# Exploring a minibinder's interface with a mycobacterial DUF3303 protein

The target is a DUF3303 domain-containing protein from Mycobacterium, possibly a single domain of it. Its site combines a largely hydrophobic sheet, a strand available for backbone pairing and a neighbouring helix, with acidic residues around the margins.

Target sequence: MTKSAQALVCFLVEWYQGGPIGLSADDAAVHLLRAASASERLGEPVDLVLVLTMPADSTLFAVFTSADVEAVIHACQRAGWPADRITADVQPWLPAGNPCDGAAVR

Starting minibinder, 81 residues: QRWYRRTFTDDSPEGAEILVQRLLRAIEEVLGADARDAGGDSSDRVRRLREAIIQVLQIILQILKRRGGPIIIYLAIRVRD

Predicted complex (target, then binder):
């Protein structure tokens, strides 16, 4: 049995400043879905799963699934909302491994 | 595409932990229903999505613990057709 299929990873994206702050979750989701559709047409599929806003705290969260953190970065850039932080959360416990270091802001 | 949508509010400083627990339960109920339709015990995606959500909720709780005042959270989760 071979494992040749590329796994989908969950990416948490955070925004604390800039254009998306103050939007409702619905408006932010519409905007991010348009960017995800464009990314899919460009061969970088991402899937938007969740949007959460805290308008009193100037905070927006989104969760995407994708095979590649670069697809998520580019989708956020196409939305005009470059991410303040992206975290790849694929394993809650990795004794010897790291999450994708390119996915996290650090 | 269908979205589960909900607003969570609380004006009480004690309410932050209770509100975060209600938020978690709502998210788990939506994700659990979706996972059941997709053969939930056969998909690692649902488990990993829950872990990302728990990380979000921990961040939210830390934000709310640092300040008092009204809490407003808007949530939208994509559900399958």
């Amino acid at each position: 049995m071979t494992k040749s299929a590329q796994a989908l990873v969950c990416f948490l994206v955070e925004w604390y400043q800039g254009g998306p702050i103050g939007l409702s979750a619905d408006d932010a989701a519409v905007h991010l879905l348009r960017a995800a559709s464009a990314s899919e047409r460009l061969g970088e599929p991402v899937d938007l799963v969740l949007v959460l806003t805290m308008p009193a705290d100037s905070t927006l969260f989104a969760v995407f699934t994708s095979a590649d953190v670069e697809a998520v970065i580019h989708a956020c850039q196409r939305a005009g909302w470059p991410a303040d932080r992206i975290t790849a959360d694929v394993q809650p416990w990795l004794p010897a491994g790291n999450p994708c270091d390119g996915a996290a802001v650090r | 595409q269908r979205w589960y949508r909900r607003t969570f509010t609380d004006d009480s400083p004690e309410g932050a932990e209770i509100l975060v627990q209600r938020l978690l339960r709502a998210i788990e109920e939506v994700l659990g229903a979706d996972a059941r339709d997709a053969g939930g015990d056969s998909s690692d995606r649902v488990r990993r999505l829950r872990e990302a959500i728990i990380q979000v909720l921990q961040i939210i709780l830390q934000i709310l613990k640092r300040r008092g005042g009204p809490i407003i959270i808007y949530l939208a989760i994509r559900v399958r057709d």

The binder's second strand pairs with target Val49 to Thr53, its second helix lies across the sheet, and its first strand meets the target helix. All structures and binding effects described here are computed predictions, not measurements. Each step mutates the best design so far, called the parent, and mutations always refer to the binder.

## Step 1: p.Val46Leu

In the second helix, p.Val46Leu is predicted to improve binding. Neither side chain keeps a steady contact with the target, so contacts do not explain the gain. Leu46 is carried forward.

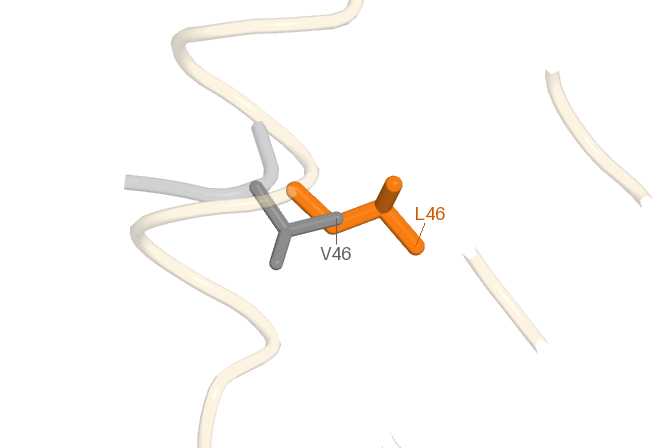
Close-up of p.Val46Leu, old side chain gray and new orange; target residues, blue in close-ups, are too distant to appear here. Here and below, any dashes link polar atoms that lie close in one sampled model; the text counts only contacts that most of the models share.

## Step 2: p.Glu51Arg and p.Gln55Arg

Together, p.Glu51Arg and p.Gln55Arg give a predicted gain. On the second helix, Arg51 replaces a negative charge near target Asp89 with a salt bridge. Arg55 rests against target Leu12 and Thr87, which glutamine only grazed. Either could help, and both are kept.

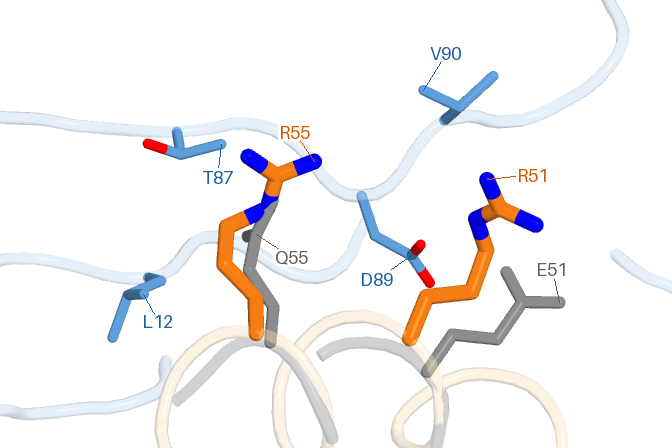
p.Glu51Arg and p.Gln55Arg with target Leu12, Thr87, Asp89 and Val90.

## Step 3: p.Ala76Val

With p.Ala76Val in the pairing strand, the design ranks far lower. The binder adopts a different pose: this residue's backbone hydrogen bond moves from target Val51 to Val49, and valine meets target Leu33. The branched side chain may not fit the original pairing in this parent, which stays unchanged.

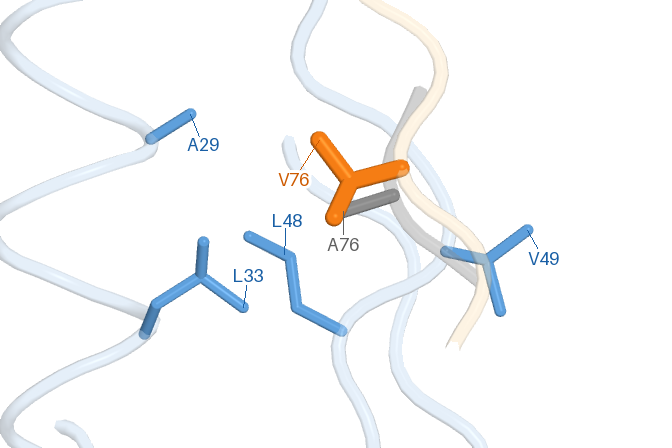
p.Ala76Val with target Ala29, Leu33, Leu48 and Val49, the old binder overlaid on the new pose.

## Step 4: p.Ala52Phe and p.Val56Gln

The predicted effect of p.Ala52Phe with p.Val56Gln is strongly negative. On the second helix, Phe52 reaches target Cys10, Phe11, Leu12 and Asp89, but Gln56 loses valine's contact with target Phe61. The binder's Arg51 salt bridge also disappears. The pair is dropped without revealing which mutation is responsible.

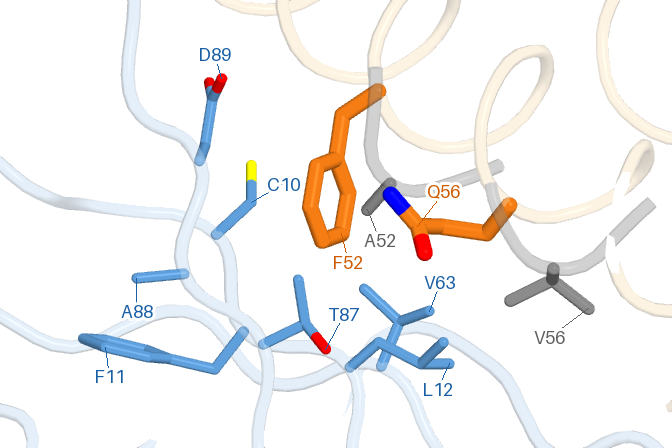
p.Ala52Phe and p.Val56Gln with target Cys10, Phe11, Leu12 and Asp89.

## Step 5: p.Tyr74Asn and p.Ala76Val

Combining p.Tyr74Asn with p.Ala76Val is predicted to strengthen binding. Asn74 gives up tyrosine's contact with target Pro55 but adds a hydrogen bond to target Thr53 alongside the backbone one. Val76 now stays paired with target Val51 and touches target Ala25 and Ala29.

Only Asn74 separates this design from step 3, suggesting that valine's fit depends on its strand neighbour. Both mutations enter the parent.

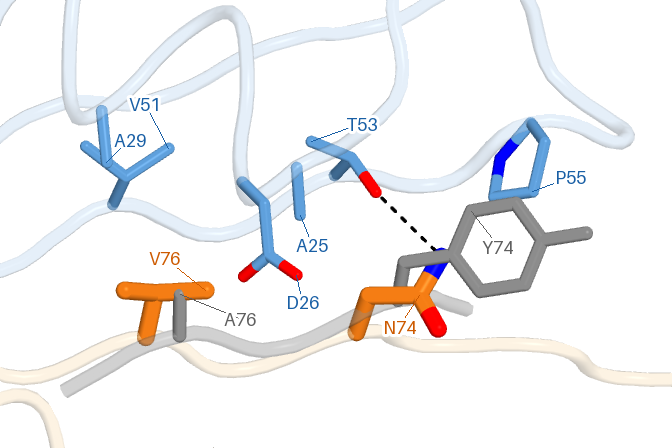
p.Tyr74Asn and p.Ala76Val with target Ala25, Ala29, Val51 and Thr53.

## Step 6: p.Trp3Ile and p.Asn74Tyr

A large predicted loss follows p.Trp3Ile and p.Asn74Tyr. Trp3, on the first strand, covered target Ala29, Val30, Leu33 and Leu48, whereas isoleucine merely brushes Leu33. Tyr74 trades the side-chain hydrogen bond to target Thr53 for one to target Asp26, and restores the Tyr74 and Val76 combination of step 3. Both changes may contribute, and neither is kept.

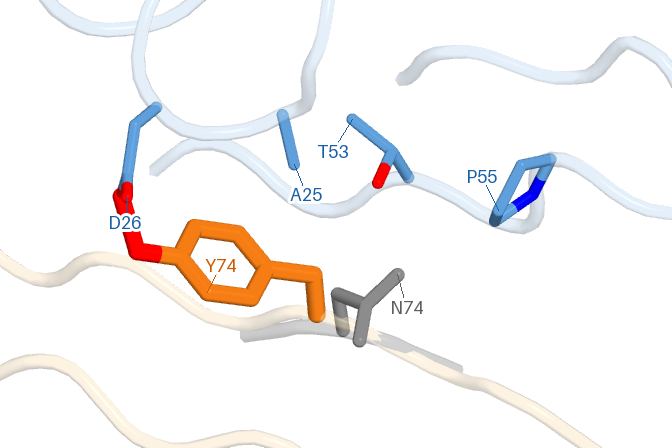
p.Asn74Tyr with target Ala25, Asp26, Thr53 and Pro55.

## Step 7: p.Val56Gln and p.Ile72Thr

The pair p.Val56Gln and p.Ile72Thr is predicted to impair binding. Gln56 exchanges target Leu52 and Phe61 for target Cys10 and Asp89, while Thr72, on the pairing strand, still meets target Pro55. Placing polar groups against hydrophobic surface may be the cost. The parent stands.

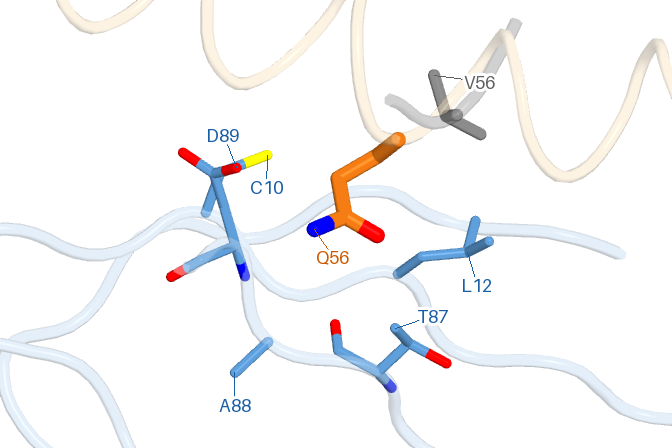
p.Val56Gln with target Cys10, Leu12 and Asp89, the old binder overlaid on the new pose.

## Step 8: p.Pro70Tyr and p.Ile72Tyr

The design carrying p.Pro70Tyr and p.Ile72Tyr ranks lower. Neither ring finds a new partner: loop residue 70 still skims target Ala56, and residue 72 stays against target Pro55. Packing elsewhere is both gained and lost, leaving the cause unclear. Both are discarded.

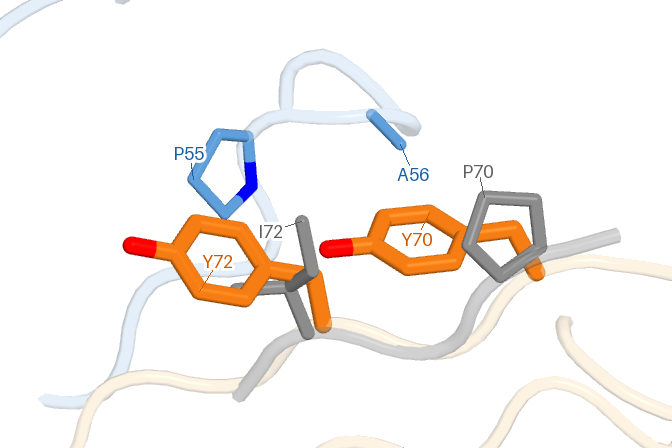
p.Pro70Tyr and p.Ile72Tyr with target Pro55 and Ala56.

## Step 9: p.Arg51Tyr and p.Asn74Ile

Introducing p.Arg51Tyr and p.Asn74Ile is predicted to weaken binding greatly. Tyr51 cannot form the salt bridge to target Asp89. Ile74 touches target Ala25 and Pro55 but lacks the side-chain hydrogen bond to target Thr53, and the pose shifts. Either polar loss could matter, and the parent is retained.

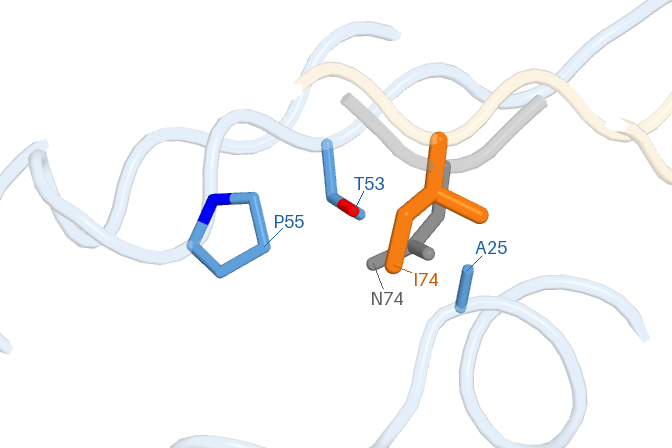
p.Asn74Ile with target Ala25, Thr53 and Pro55.

## Step 10: p.Ala52Phe and p.Pro70Arg

With p.Ala52Phe and p.Pro70Arg, the design ranks higher. Where alanine hardly reached the sheet, Phe52 spreads over target Cys10, Phe11, Leu12, Val63 and Asp89. Arg70, like proline, only grazes target Ala56. The ring is the more visible explanation, though neither mutation is isolated. Both are carried forward.

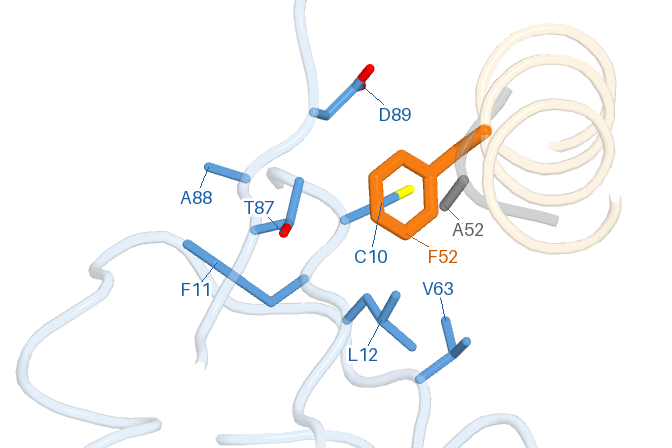
p.Ala52Phe with target Cys10, Phe11, Leu12, Val63 and Asp89.

## Step 11: p.Val56Gln and p.Ile72Thr

On this parent, p.Val56Gln and p.Ile72Thr bring a large predicted loss. Gln56 again lacks contact with target Phe61, and Thr72 loosens from target Pro55. Binder Phe52 and Ile59 also lose target Val63 and Phe61 respectively, suggesting wider disturbance along the helix. Neither mutation is kept.

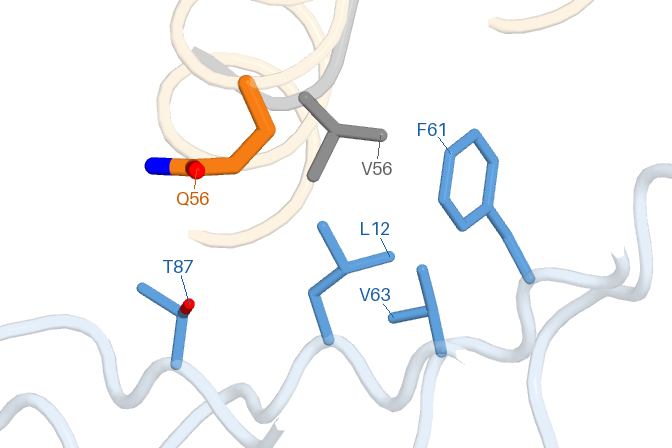
p.Val56Gln with target Leu12, Phe61, Val63 and Thr87.

## Step 12: p.Leu75Val

The mutation p.Leu75Val leaves predicted binding about unchanged. Both residues make only glancing contact around target Val51, which may be why a smaller hydrophobic side chain is tolerated on this strand. The parent keeps Leu75.

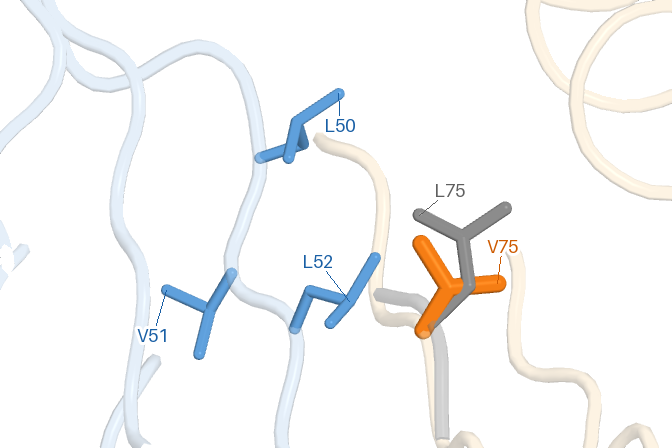
p.Leu75Val with target Leu50, Val51 and Leu52.

## Step 13: p.Arg5Asn and p.Arg67Gln

For p.Arg5Asn with p.Arg67Gln, the predicted effect is roughly neutral. Salt bridges to target Asp26 and Asp57 give way to a hydrogen bond from Asn5 and packing from Gln67, respectively. Neutral polar contacts apparently suffice at these margins. The parent keeps both arginines.

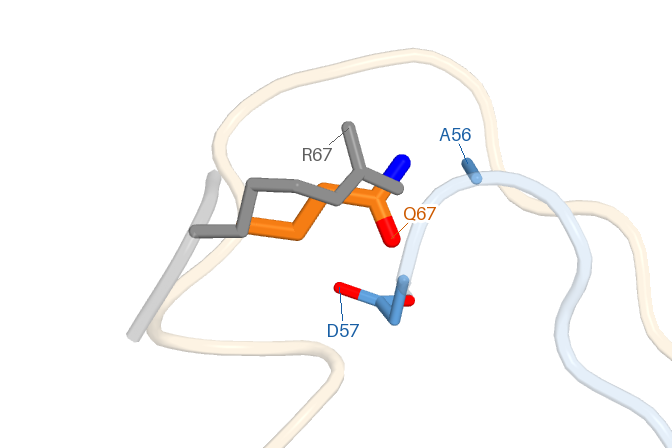
p.Arg67Gln with target Ala56 and Asp57.

## Step 14: p.Val56Gln

Alone, p.Val56Gln is predicted to weaken binding and is dropped. Glutamine holds target Leu12 but loses target Phe61, as in every earlier attempt, so this spot seems to prefer a compact hydrophobic residue. The larger loss in step 11, from the same parent, implies that Thr72 adds a cost alongside Gln56.

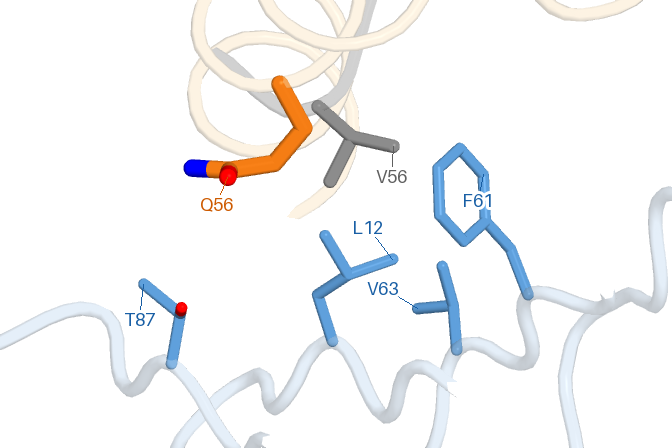
p.Val56Gln with target Leu12, Phe61, Val63 and Thr87.

## Step 15: p.Trp3Phe and p.Ile63Lys

The design with p.Trp3Phe and p.Ile63Lys ranks about level with the parent. Phe3 loses target Leu48 but still covers target Ala29, Val30 and Leu33, so a smaller ring may suffice. Lys63, on the second helix, keeps target Phe61 while losing target Met54 and Asp57. New contacts with target Pro92 and Trp93 may compensate. The parent is unchanged.

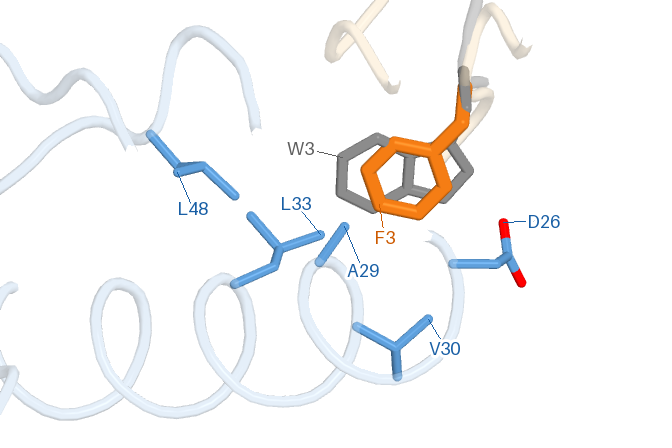
p.Trp3Phe with target Ala29, Val30, Leu33 and Leu48.

## Step 16: p.Phe52Gln and p.Ile77Leu

Together, p.Phe52Gln and p.Ile77Leu have a negative predicted effect. Gln52 hydrogen-bonds to the target backbone but gives up the ring's contacts with target Val63 and Asp89. Leu77 keeps target Leu50 and adds target Val49. Hydrogen bonds may not repay the lost aromatic packing, although Leu77 could also contribute. Both are discarded.

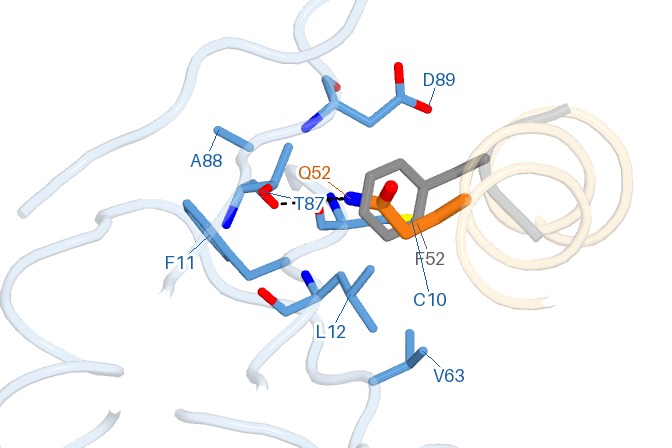
p.Phe52Gln with target Cys10, Leu12, Val63 and Thr87.

## Step 17: p.Gln1Arg and p.Leu75Glu

The pair p.Gln1Arg and p.Leu75Glu is predicted to impair binding severely. In the parent, Gln1 lies against target Leu33 and Leu75 skims target Leu50 and Val51. The variant cannot be placed reliably, so its contacts are unknown. A charge in the hydrophobic surroundings of position 75 is one possible cause. Neither mutation is kept.

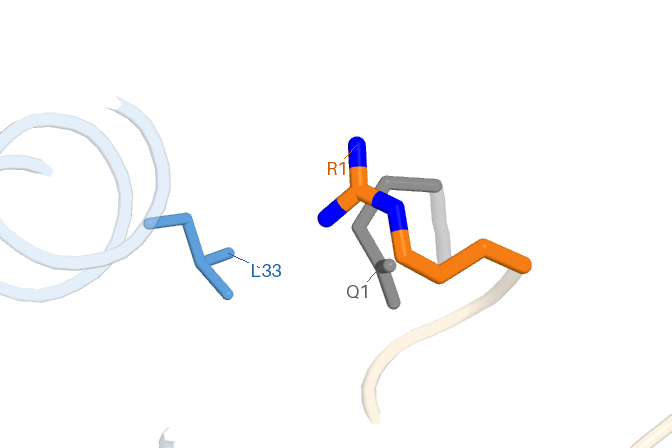
p.Gln1Arg with target Leu33.

## The resulting design

The best design comes from step 10 and ranks far higher than the start, with a confidently predicted interface. It carries p.Val46Leu, p.Glu51Arg, p.Ala52Phe, p.Gln55Arg, p.Pro70Arg, p.Tyr74Asn and p.Ala76Val.

Final sequence: QRWYRRTFTDDSPEGAEILVQRLLRAIEEVLGADARDAGGDSSDRLRRLRRFIIRVLQIILQILKRRGGRIIINLVIRVRD

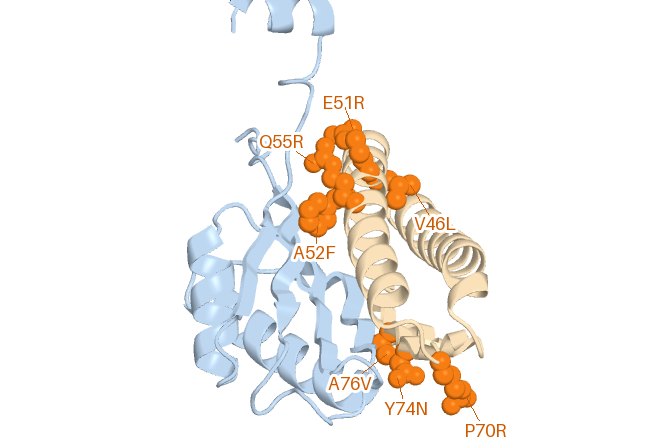
The final complex, target pale blue and binder pale orange, with side chains that differ from the start as orange spheres.

## What this target wants from a binder

Over the target sheet, the predictions favor a hydrophobic helix face: aromatic Phe52, compact Val56, and Ile59 and Ile60 against target Phe61. Arginines at binder positions 51 and 55 are favored as a pair, though their early contacts are not evident in the final interface.

Along target Val49 to Thr53, they favor backbone pairing, with a small hydrogen-bonding Asn74 accompanying Val76. Against the target helix, an aromatic residue at binder position 3 appears preferable, while positions 5 and 67 tolerate neutral polar side chains.

The predictions argue against glutamine at binder position 56 and against Tyr74 beside Val76. With less certainty, because the mutations came in pairs, they also discourage removing the rings at 3 or 52, replacing Ile72, placing isoleucine at 74 or putting a charge at 75.